The target is Activator of Hsp90 ATPase homologue 1/2-like C-terminal domain-containing protein, from a Bacteroidia bacterium.

Target sequence: MSTGFVISMKYVLYGSPKQVYEALTDSGAIEQWSNSKGTLEAKKEGDFNWFDGWASGTVVAVDKNKSLQFTWKASNWGKKTKESMVNIQLNDHAAGTEVILTHADLPNADEQKKHRNGWVDYVLDPLNDYFSFKMAAN

Starting minibinder: MRIEISIFYRARRLQIIIIIRDDDDDDDDDIIILITLNRAPGDPDKYTLSVSIYNSNLEVLAYVRVTFFLNLLQ

Structure prediction before any mutation:
């Protein structure tokens, strides 16, 4: 049984699973929704780097348009801190995509609270702003 | 010339959308300016400002991004 700190949430994004998968893995799209440089190479052992390097890690597994699994280390974590693990599942939803997000092995309760709020504020809401901008501008 | 401005504010991010329309033309000549200001994760004093300029097809005409530090009241 894991004793690490975990985030588990569901969130509806206003894009199809294909559009969400592309937004998460295309560096041009990442820069637009995150307002920072980033990569998420959609292949086993691919590089993960978001927010100008603040979050970094390695891609563990991908299933195109369906799921992504990658490690996550914040730059302010000590070098001896075990990397955490992110799993993102993308399911069809009437409004677009239901994202099932699990972020496990966070190092403490403070980081759990910060990352729970951070996923909404820096990733999920910005992704919806991105999808809404593309729809409204057309 | 008509100018439409929309301002969106959420926790940690401000977006301003400016649409510049020609009074005598259809929307093929519209210019869209997106200004985004947000705080960086992990550093409360670090901010990123970007300005993107698009044509009506959402093709990027110009883009600039600046990262800076701003220490507001404690």
């Amino acid at each position: 049984m894991s004793t690490g700190f975990v985030i588990s949430m569901k969130y509806v994004l206003y894009g199809s699973p294909k559009q969400v998968y592309e937004a998460l893995t295309d560096s041009g799209a990442i820069e637009q929704w995150s307002n920072s440089k980033g990569t998420l190479e959609a292949k086993k052992e691919g590089d993960f780097n978001w927010f100008d390097g603040w979050a970094s890690g390695t891609v563990v597994a991908v299933d195109k348009n369906k799921s992504l699994q990658f490690t996550w280390k914040a730059s302010n974590w000590g070098k001896k801190t075990k990397e955490s693990m992110v799993n993102i599942q993308l399911n069809d939803h009437a409004a677009g995509t239901e994202v099932i997000l699990t972020h496990a092995d966070l190092p403490n309760a403070d980081e759990q609270k910060k990352h729970r709020n951070g996923w909404v504020d820096y990733v999920l809401d910005p992704l919806n702003d991105y999808f809404s901008f593309k729809m409204a501008a057309n | 010339m008509r100018i439409e401005i929309s301002i969106f504010y959420r926790a940690r991010r401000l977006q301003i959308i400016i649409i510049i329309r020609d009074d005598d033309d259809d929307d093929d000549d519209d210019i869209i300016i997106l200004i985004t200001l947000n705080r960086a994760p992990g550093d409360p004093d670090k901010y990123t400002l970007s300005v993107s300029i698009y044509n009506s097809n959402l093709e990027v005409l110009a883009y600039v991004r600046v990262t800076f530090f701003l220490n507001l009241l404690q």

All structures and outcomes here are computed predictions, with no laboratory measurement behind them.

## Step 1

How does the binder fare with Arg12→Ser + Arg13→Lys + Arg39→Met + Leu49→Met?

It ranks lower than the parent sequence (the best design so far), which is kept. Ser12 loses the salt bridge to target Asp121. Lys13 still pairs with target Asp129 but gives up a hydrogen bond to the Trp33 backbone and packing against Pro126. These losses may outweigh Met39's new backbone hydrogen bond to target Tyr122.

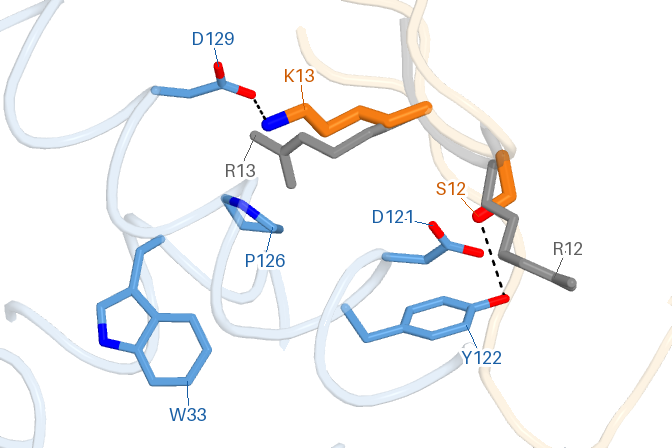
Arg12→Ser and Arg13→Lys near target Trp33, Asp121 and Asp129, with old side chains gray, new ones orange and target residues blue. Here and below, any dashes link polar atoms that lie close in one sampled model; the description keeps to bonds found in a majority of the models.

## Step 2

What follows from Asp22→Pro + Asn38→Gln + Ser52→Asn + Leu58→Gly?

The predicted effect is negative, so the parent stays. Gly58 makes a backbone hydrogen bond to target Lys134 but has no side chain to cover Phe133, Lys134 and Ala137. Gln38 leaves target Asn35 for Tyr122, and binder Arg13 loses its bond to Trp33.

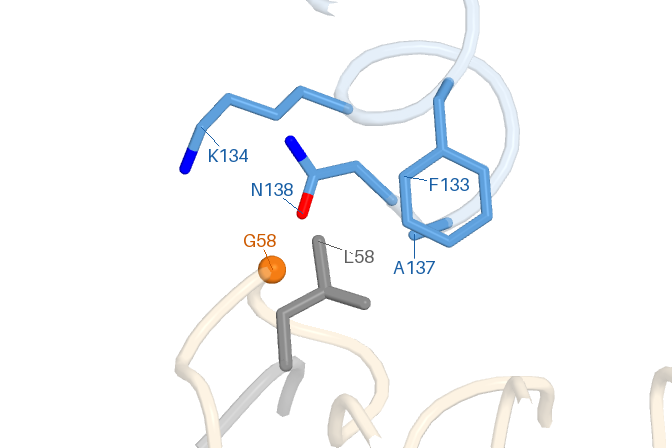
Leu58→Gly beside target Phe133, Lys134 and Ala137.

## Step 3

Where does Leu49→Arg + Ser56→Asp rank?

Far lower, and it is dropped. The model cannot place this binder reliably. Both original residues only graze the target, so lost contacts do not explain the result.

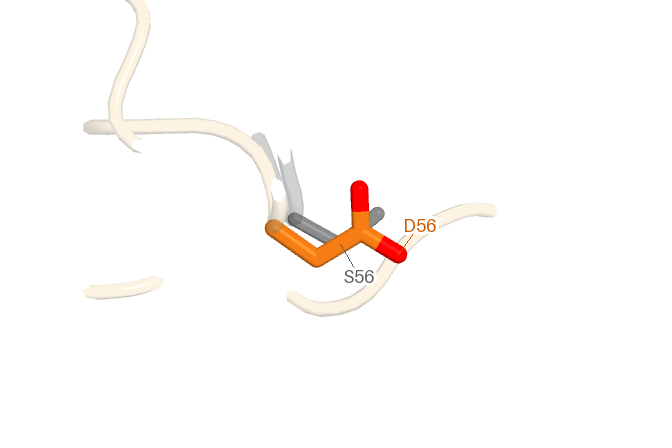
Ser56→Asp laid onto the parent's pose, with no target residue near enough to draw.

## Step 4

What does Arg10→His + Arg65→Val do?

The modelled interaction gets much weaker, and both mutations are discarded. No dependable pose emerges. In the parent, Arg10 forms salt bridges with target Asp125 and Asp129, and Arg65 with Glu31 and Asp52. Removing positive charge from both acidic patches is a likely cause.

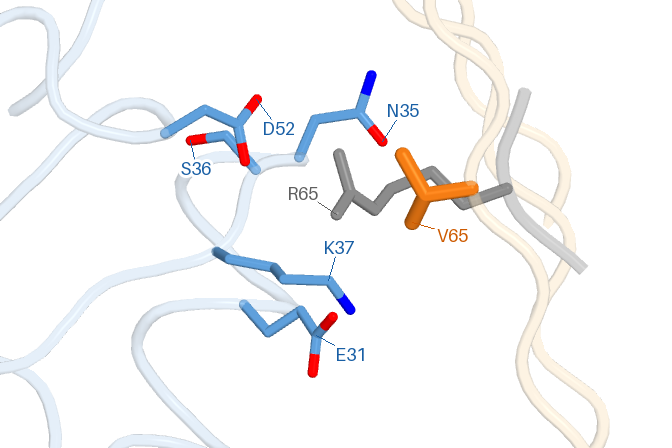
Arg65→Val near target Glu31, Lys37 and Asp52.

## Step 5

How does Ala11→Asn + Arg39→Tyr + Ala40→Asp + Ser50→Asp compare?

It is predicted to bind far worse and is set aside. Its placement is uncertain. In the parent, Ala40's backbone hydrogen-bonds to target Tyr122, and Ser50 bonds to Asn35. Two added aspartates may suit this acidic surface poorly.

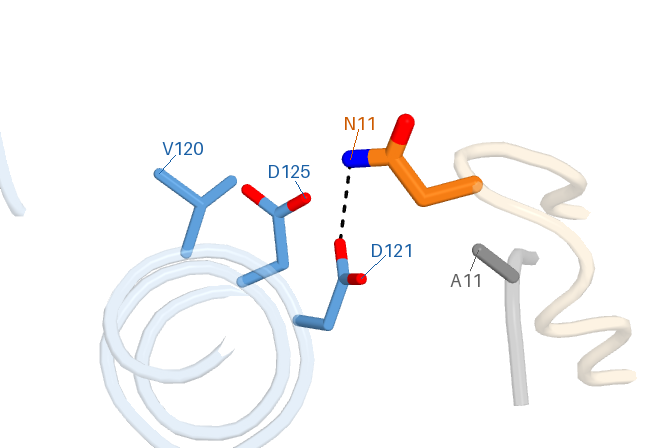
Ala11→Asn near target Val120, Asp121 and Asp125.

## Step 6

What is the effect of Thr36→Ile + Tyr63→Met?

The ranking is essentially unchanged, and the parent remains. Ile36 preserves the packing and backbone hydrogen bond with target Asn35, while Met63 loses tyrosine's hydrogen bond to Glu31. Binder Gln15 gains a bond to the target's Asp129 backbone, and binder Arg65 loses its Asp52 salt bridge. Gains and losses may cancel.

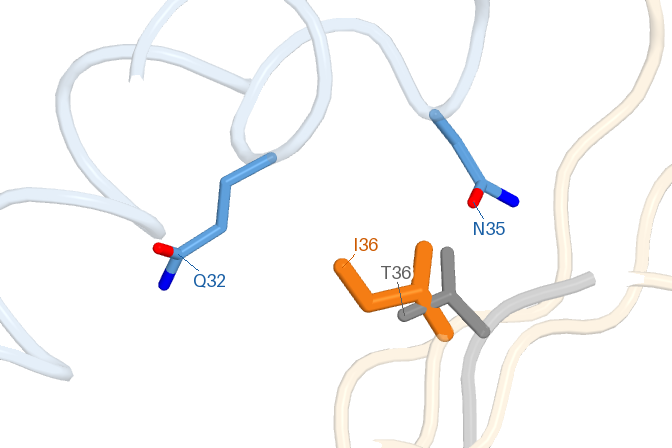
Thr36→Ile beside target Gln32 and Asn35.

## Step 7

What happens with Leu34→Asn + Leu49→Tyr?

The variant is expected to be a much weaker binder and goes no further. Asn34, on the third strand, still touches target Phe133, but a polar amide is probably a poorer partner for that ring. Tyr49 remains marginal to the interface, and binder Arg12 loses its salt bridge to target Asp121.

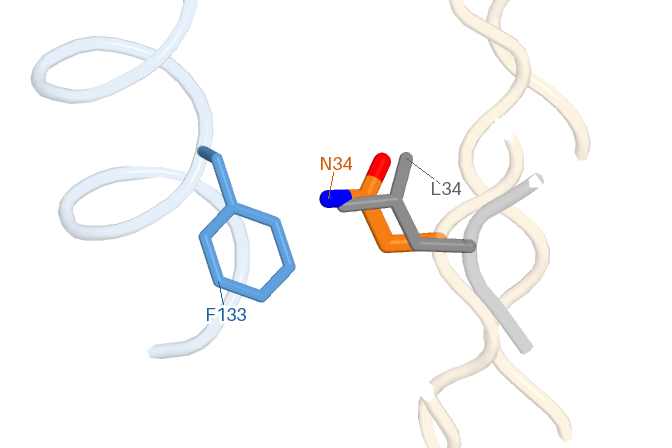
Leu34→Asn against target Phe133.

## Step 8

How does Arg10→Gln + Arg13→Lys turn out?

It ranks far lower, leaving the parent in place. No trustworthy complex is predicted. Neutral glutamine cannot reproduce Arg10's salt bridges to target Asp125 and Asp129, and Lys13 lacked the bond to target Trp33 in step 1. Either could contribute.

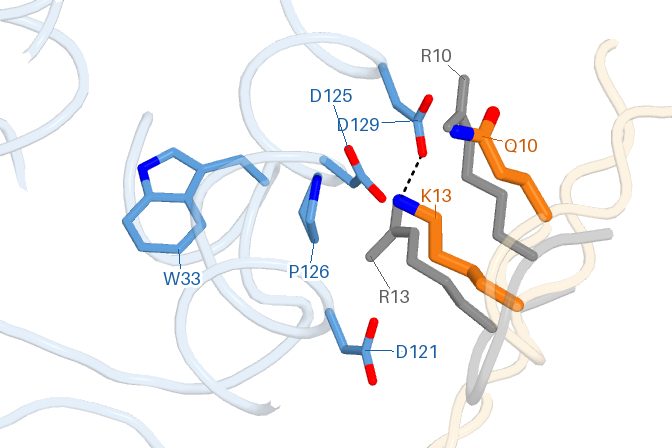
Arg10→Gln and Arg13→Lys near target Trp33, Asp125 and Asp129.

## Step 9

And Arg10→Tyr + Arg12→Phe?

The predicted effect is strongly negative, so neither is kept. The binder has no well-defined position. Aromatic rings offer bulk but no positive charge, which probably leaves target Asp121, Asp125 and Asp129 short of partners.

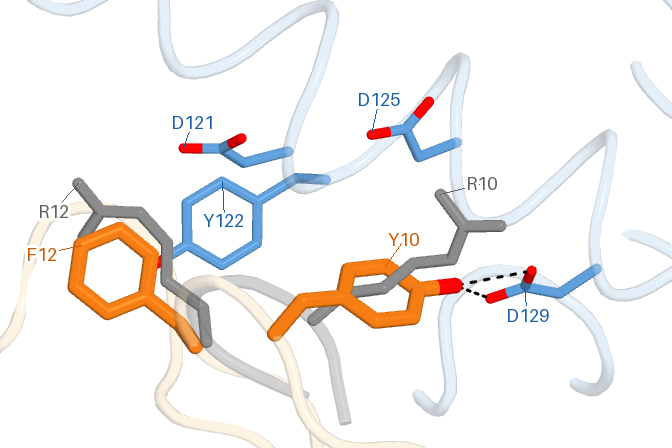
Arg10→Tyr and Arg12→Phe near target Asp121, Asp125 and Asp129.

## Step 10

What comes of Leu34→Ile + Arg65→Met?

The modelled interaction gets weaker, and the parent stands. Met65 lies against target Glu31, Asn35 and Ser36, but the salt bridges to Glu31 and Asp52 are gone. Escaping the like charge of target Lys37 apparently does not compensate. Ile34 still meets target Phe133, though binder Ile17 no longer does.

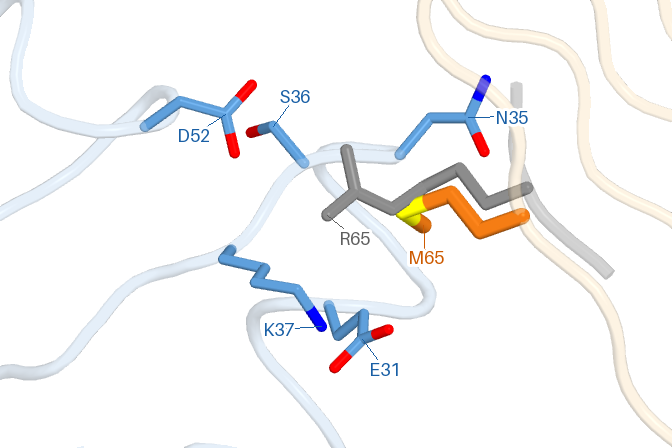
Arg65→Met among target Glu31, Asn35, Ser36, Lys37 and Asp52.

## Step 11

How does Arg12→Lys + Leu34→Val + Leu58→Ala + Ala62→Gly perform?

It is predicted to bind worse and is not adopted. Lys12 retains arginine's contacts with target Asp121 and Tyr122. Thinner hydrophobic cover is the likelier problem: although Val34 still touches target Phe133, Ala58 merely brushes Ala137, and binder Ile17 loses Phe133.

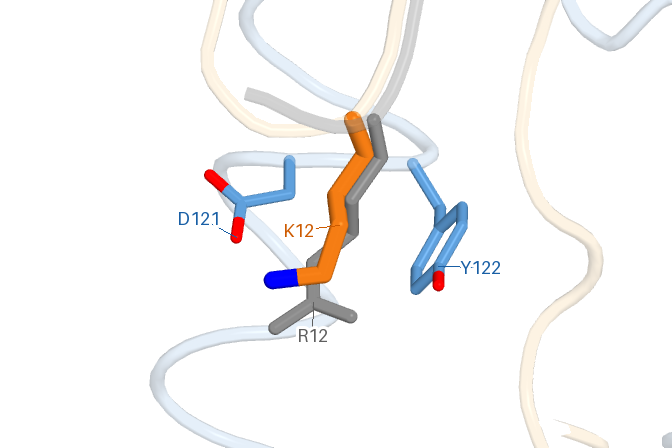
Arg12→Lys beside target Asp121 and Tyr122.

## Step 12

What is the outcome of Asn38→Gln + Leu49→Lys?

It ranks lower, and the parent is retained. The longer Gln38 hydrogen-bonds to the target's Ser34 backbone instead of Asn35, suggesting that asparagine's reach fits better. Lys49 hardly meets the target, but every variant replacing Leu49 has ranked lower, so an effect on the binder's fold is possible.

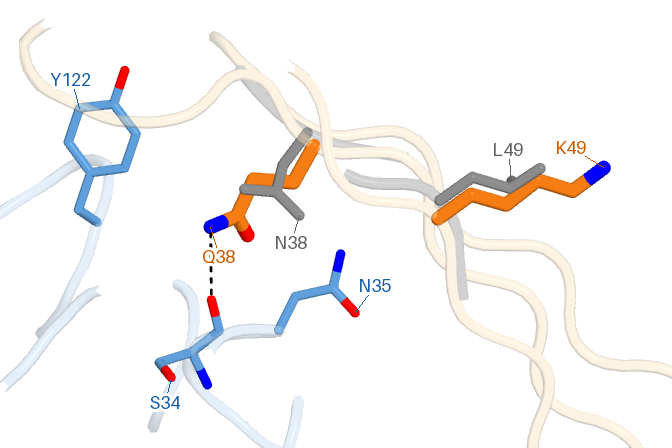
Asn38→Gln and Leu49→Lys near target Ser34, Asn35 and Tyr122.

## Step 13

What does Arg12→Met + Thr36→Gln + Gly42→Phe + Thr67→Leu produce?

A much weaker binder is expected, and the set is rejected. Phe42 adds packing with target Trp54, Lys114 and His115, and Gln36 bonds to the Gln32 backbone. However, Met12 cannot form the salt bridge to target Asp121, binder Arg13 loses its bond to Trp33, and binder Leu34 leaves Phe133. The new contacts seem not to replace the old.

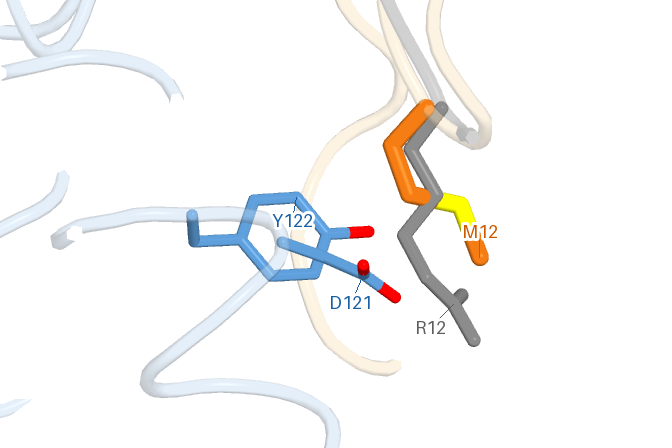
Arg12→Met beside target Asp121 and Tyr122.

## Step 14

Where does Thr36→Ile + Arg39→Gln land?

It ranks higher and becomes the parent sequence. Ile36 keeps threonine's contacts with target Asn35, and Gln39, like arginine, only skims Tyr122. Elsewhere, binder Phe8 gains packing with target Ser132 and Gln15 bonds to the Asp129 backbone, while contacts with target Gln32, Ser36 and Lys134 are lost. Ile36 and the Gln15 bond also appeared in step 6 without a net gain, so the cause is unclear.

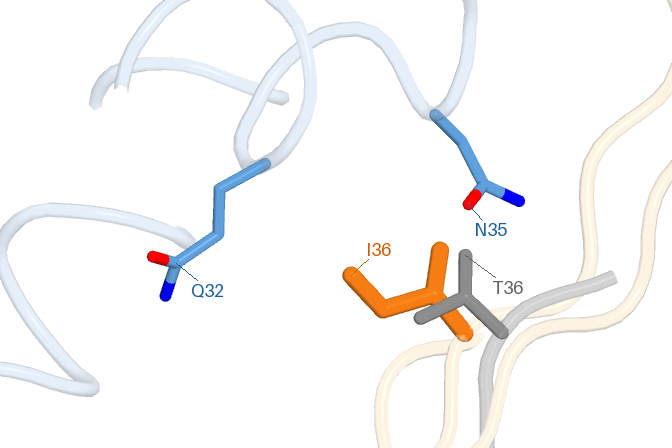
Thr36→Ile next to target Gln32 and Asn35.

## Step 15

What does Phe8→Ile + Gln15→Thr do to this parent?

The modelled interaction gets stronger, and both mutations carry forward. On the first strand, Ile8 rests against target Asp129 where phenylalanine met Ser132. Thr15 gives up glutamine's backbone bond to Asp129, and binder Arg13 loses its salt bridge there. The contacts do not explain the gain, though these β-branched residues may favor the binder's strands.

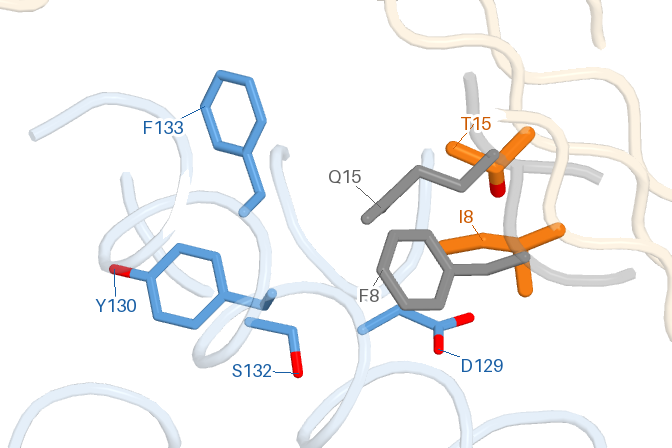
Phe8→Ile and Gln15→Thr near target Asp129, Ser132 and Phe133.

## Step 16

How does Gln39→Arg + Leu58→Ala fare?

It is predicted to bind far worse, so the step 15 design remains the parent. Arg39 makes only glancing contact with target Tyr122, as glutamine did. Ala58 loses target Phe133 and Ala137 altogether. This fits the other losses on shortening Leu58, although undoing Gln39 may also matter.

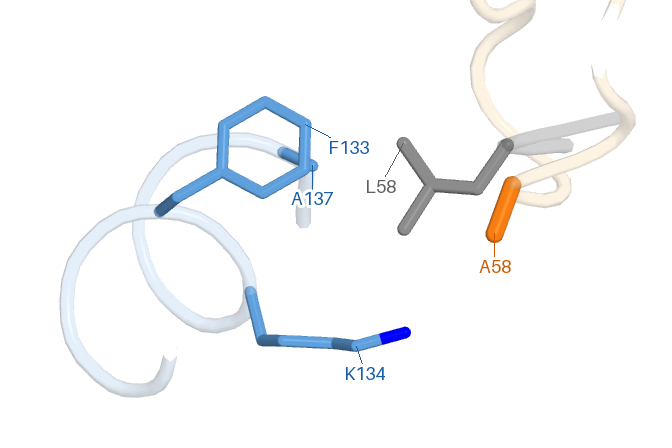
Leu58→Ala near target Phe133, Lys134 and Ala137.

## Step 17

What results from Ala11→Pro + Arg12→Lys + Asp22→Pro + Val60→Leu?

The predicted effect is positive, and all four are kept. Lys12 maintains the salt bridge to target Asp121 and packing with Tyr122. Pro11 scarcely touches Asp121, while Pro22 and Leu60 make no lasting target contact. The prolines might stiffen the binder's loops, but the contacts show no clear cause. Lys12 and Pro22 each appeared earlier in lower-ranking combinations.

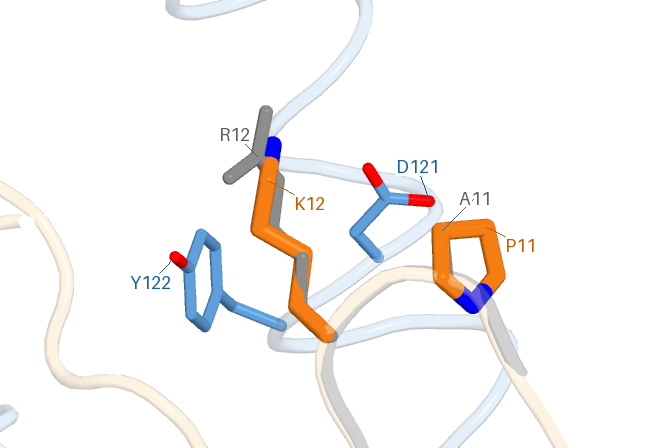
Ala11→Pro and Arg12→Lys beside target Asp121 and Tyr122.

## The best design and what the target favors

The step 17 design is the best overall. It combines the mutations of steps 14, 15 and 17, ranks far higher than the start and has a confidently predicted interface.

Final sequence: MRIEISIIYRPKRLTIIIIIRPDDDDDDDDIIILIILNQAPGDPDKYTLSVSIYNSNLELLAYVRVTFFLNLLQ

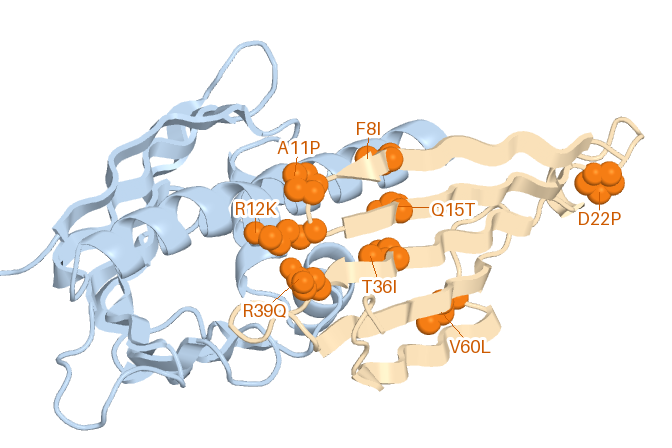
The final complex, with the target pale blue, the binder pale orange and side chains that differ from the start as orange spheres.

Mutations always came in groups, so preferences at single positions are inferences. The predictions favor positive side chains facing the target's acidic residues: binder Arg10 at Asp125 and Asp129, lysine or arginine at position 12 for Asp121, and Arg65 at Glu31 and Asp52. Arginine also seems preferable at 13, where it bonds to the target's Trp33 backbone.

Target Phe133 favors hydrophobic cover from binder Ile17, Ile32, Leu34, Tyr54 and Leu58, while binder Pro41 lies against target Phe51, Trp54 and Tyr122. Target Asn35 takes hydrogen bonds from the binder's short polar Asn38 and Ser50 and from its backbone at 36 and 48.

The predictions argue against removing the charge at binder positions 10, 12 or 65, shrinking Leu58, lengthening Asn38, replacing Leu34 or Leu49, and adding aspartates near the interface.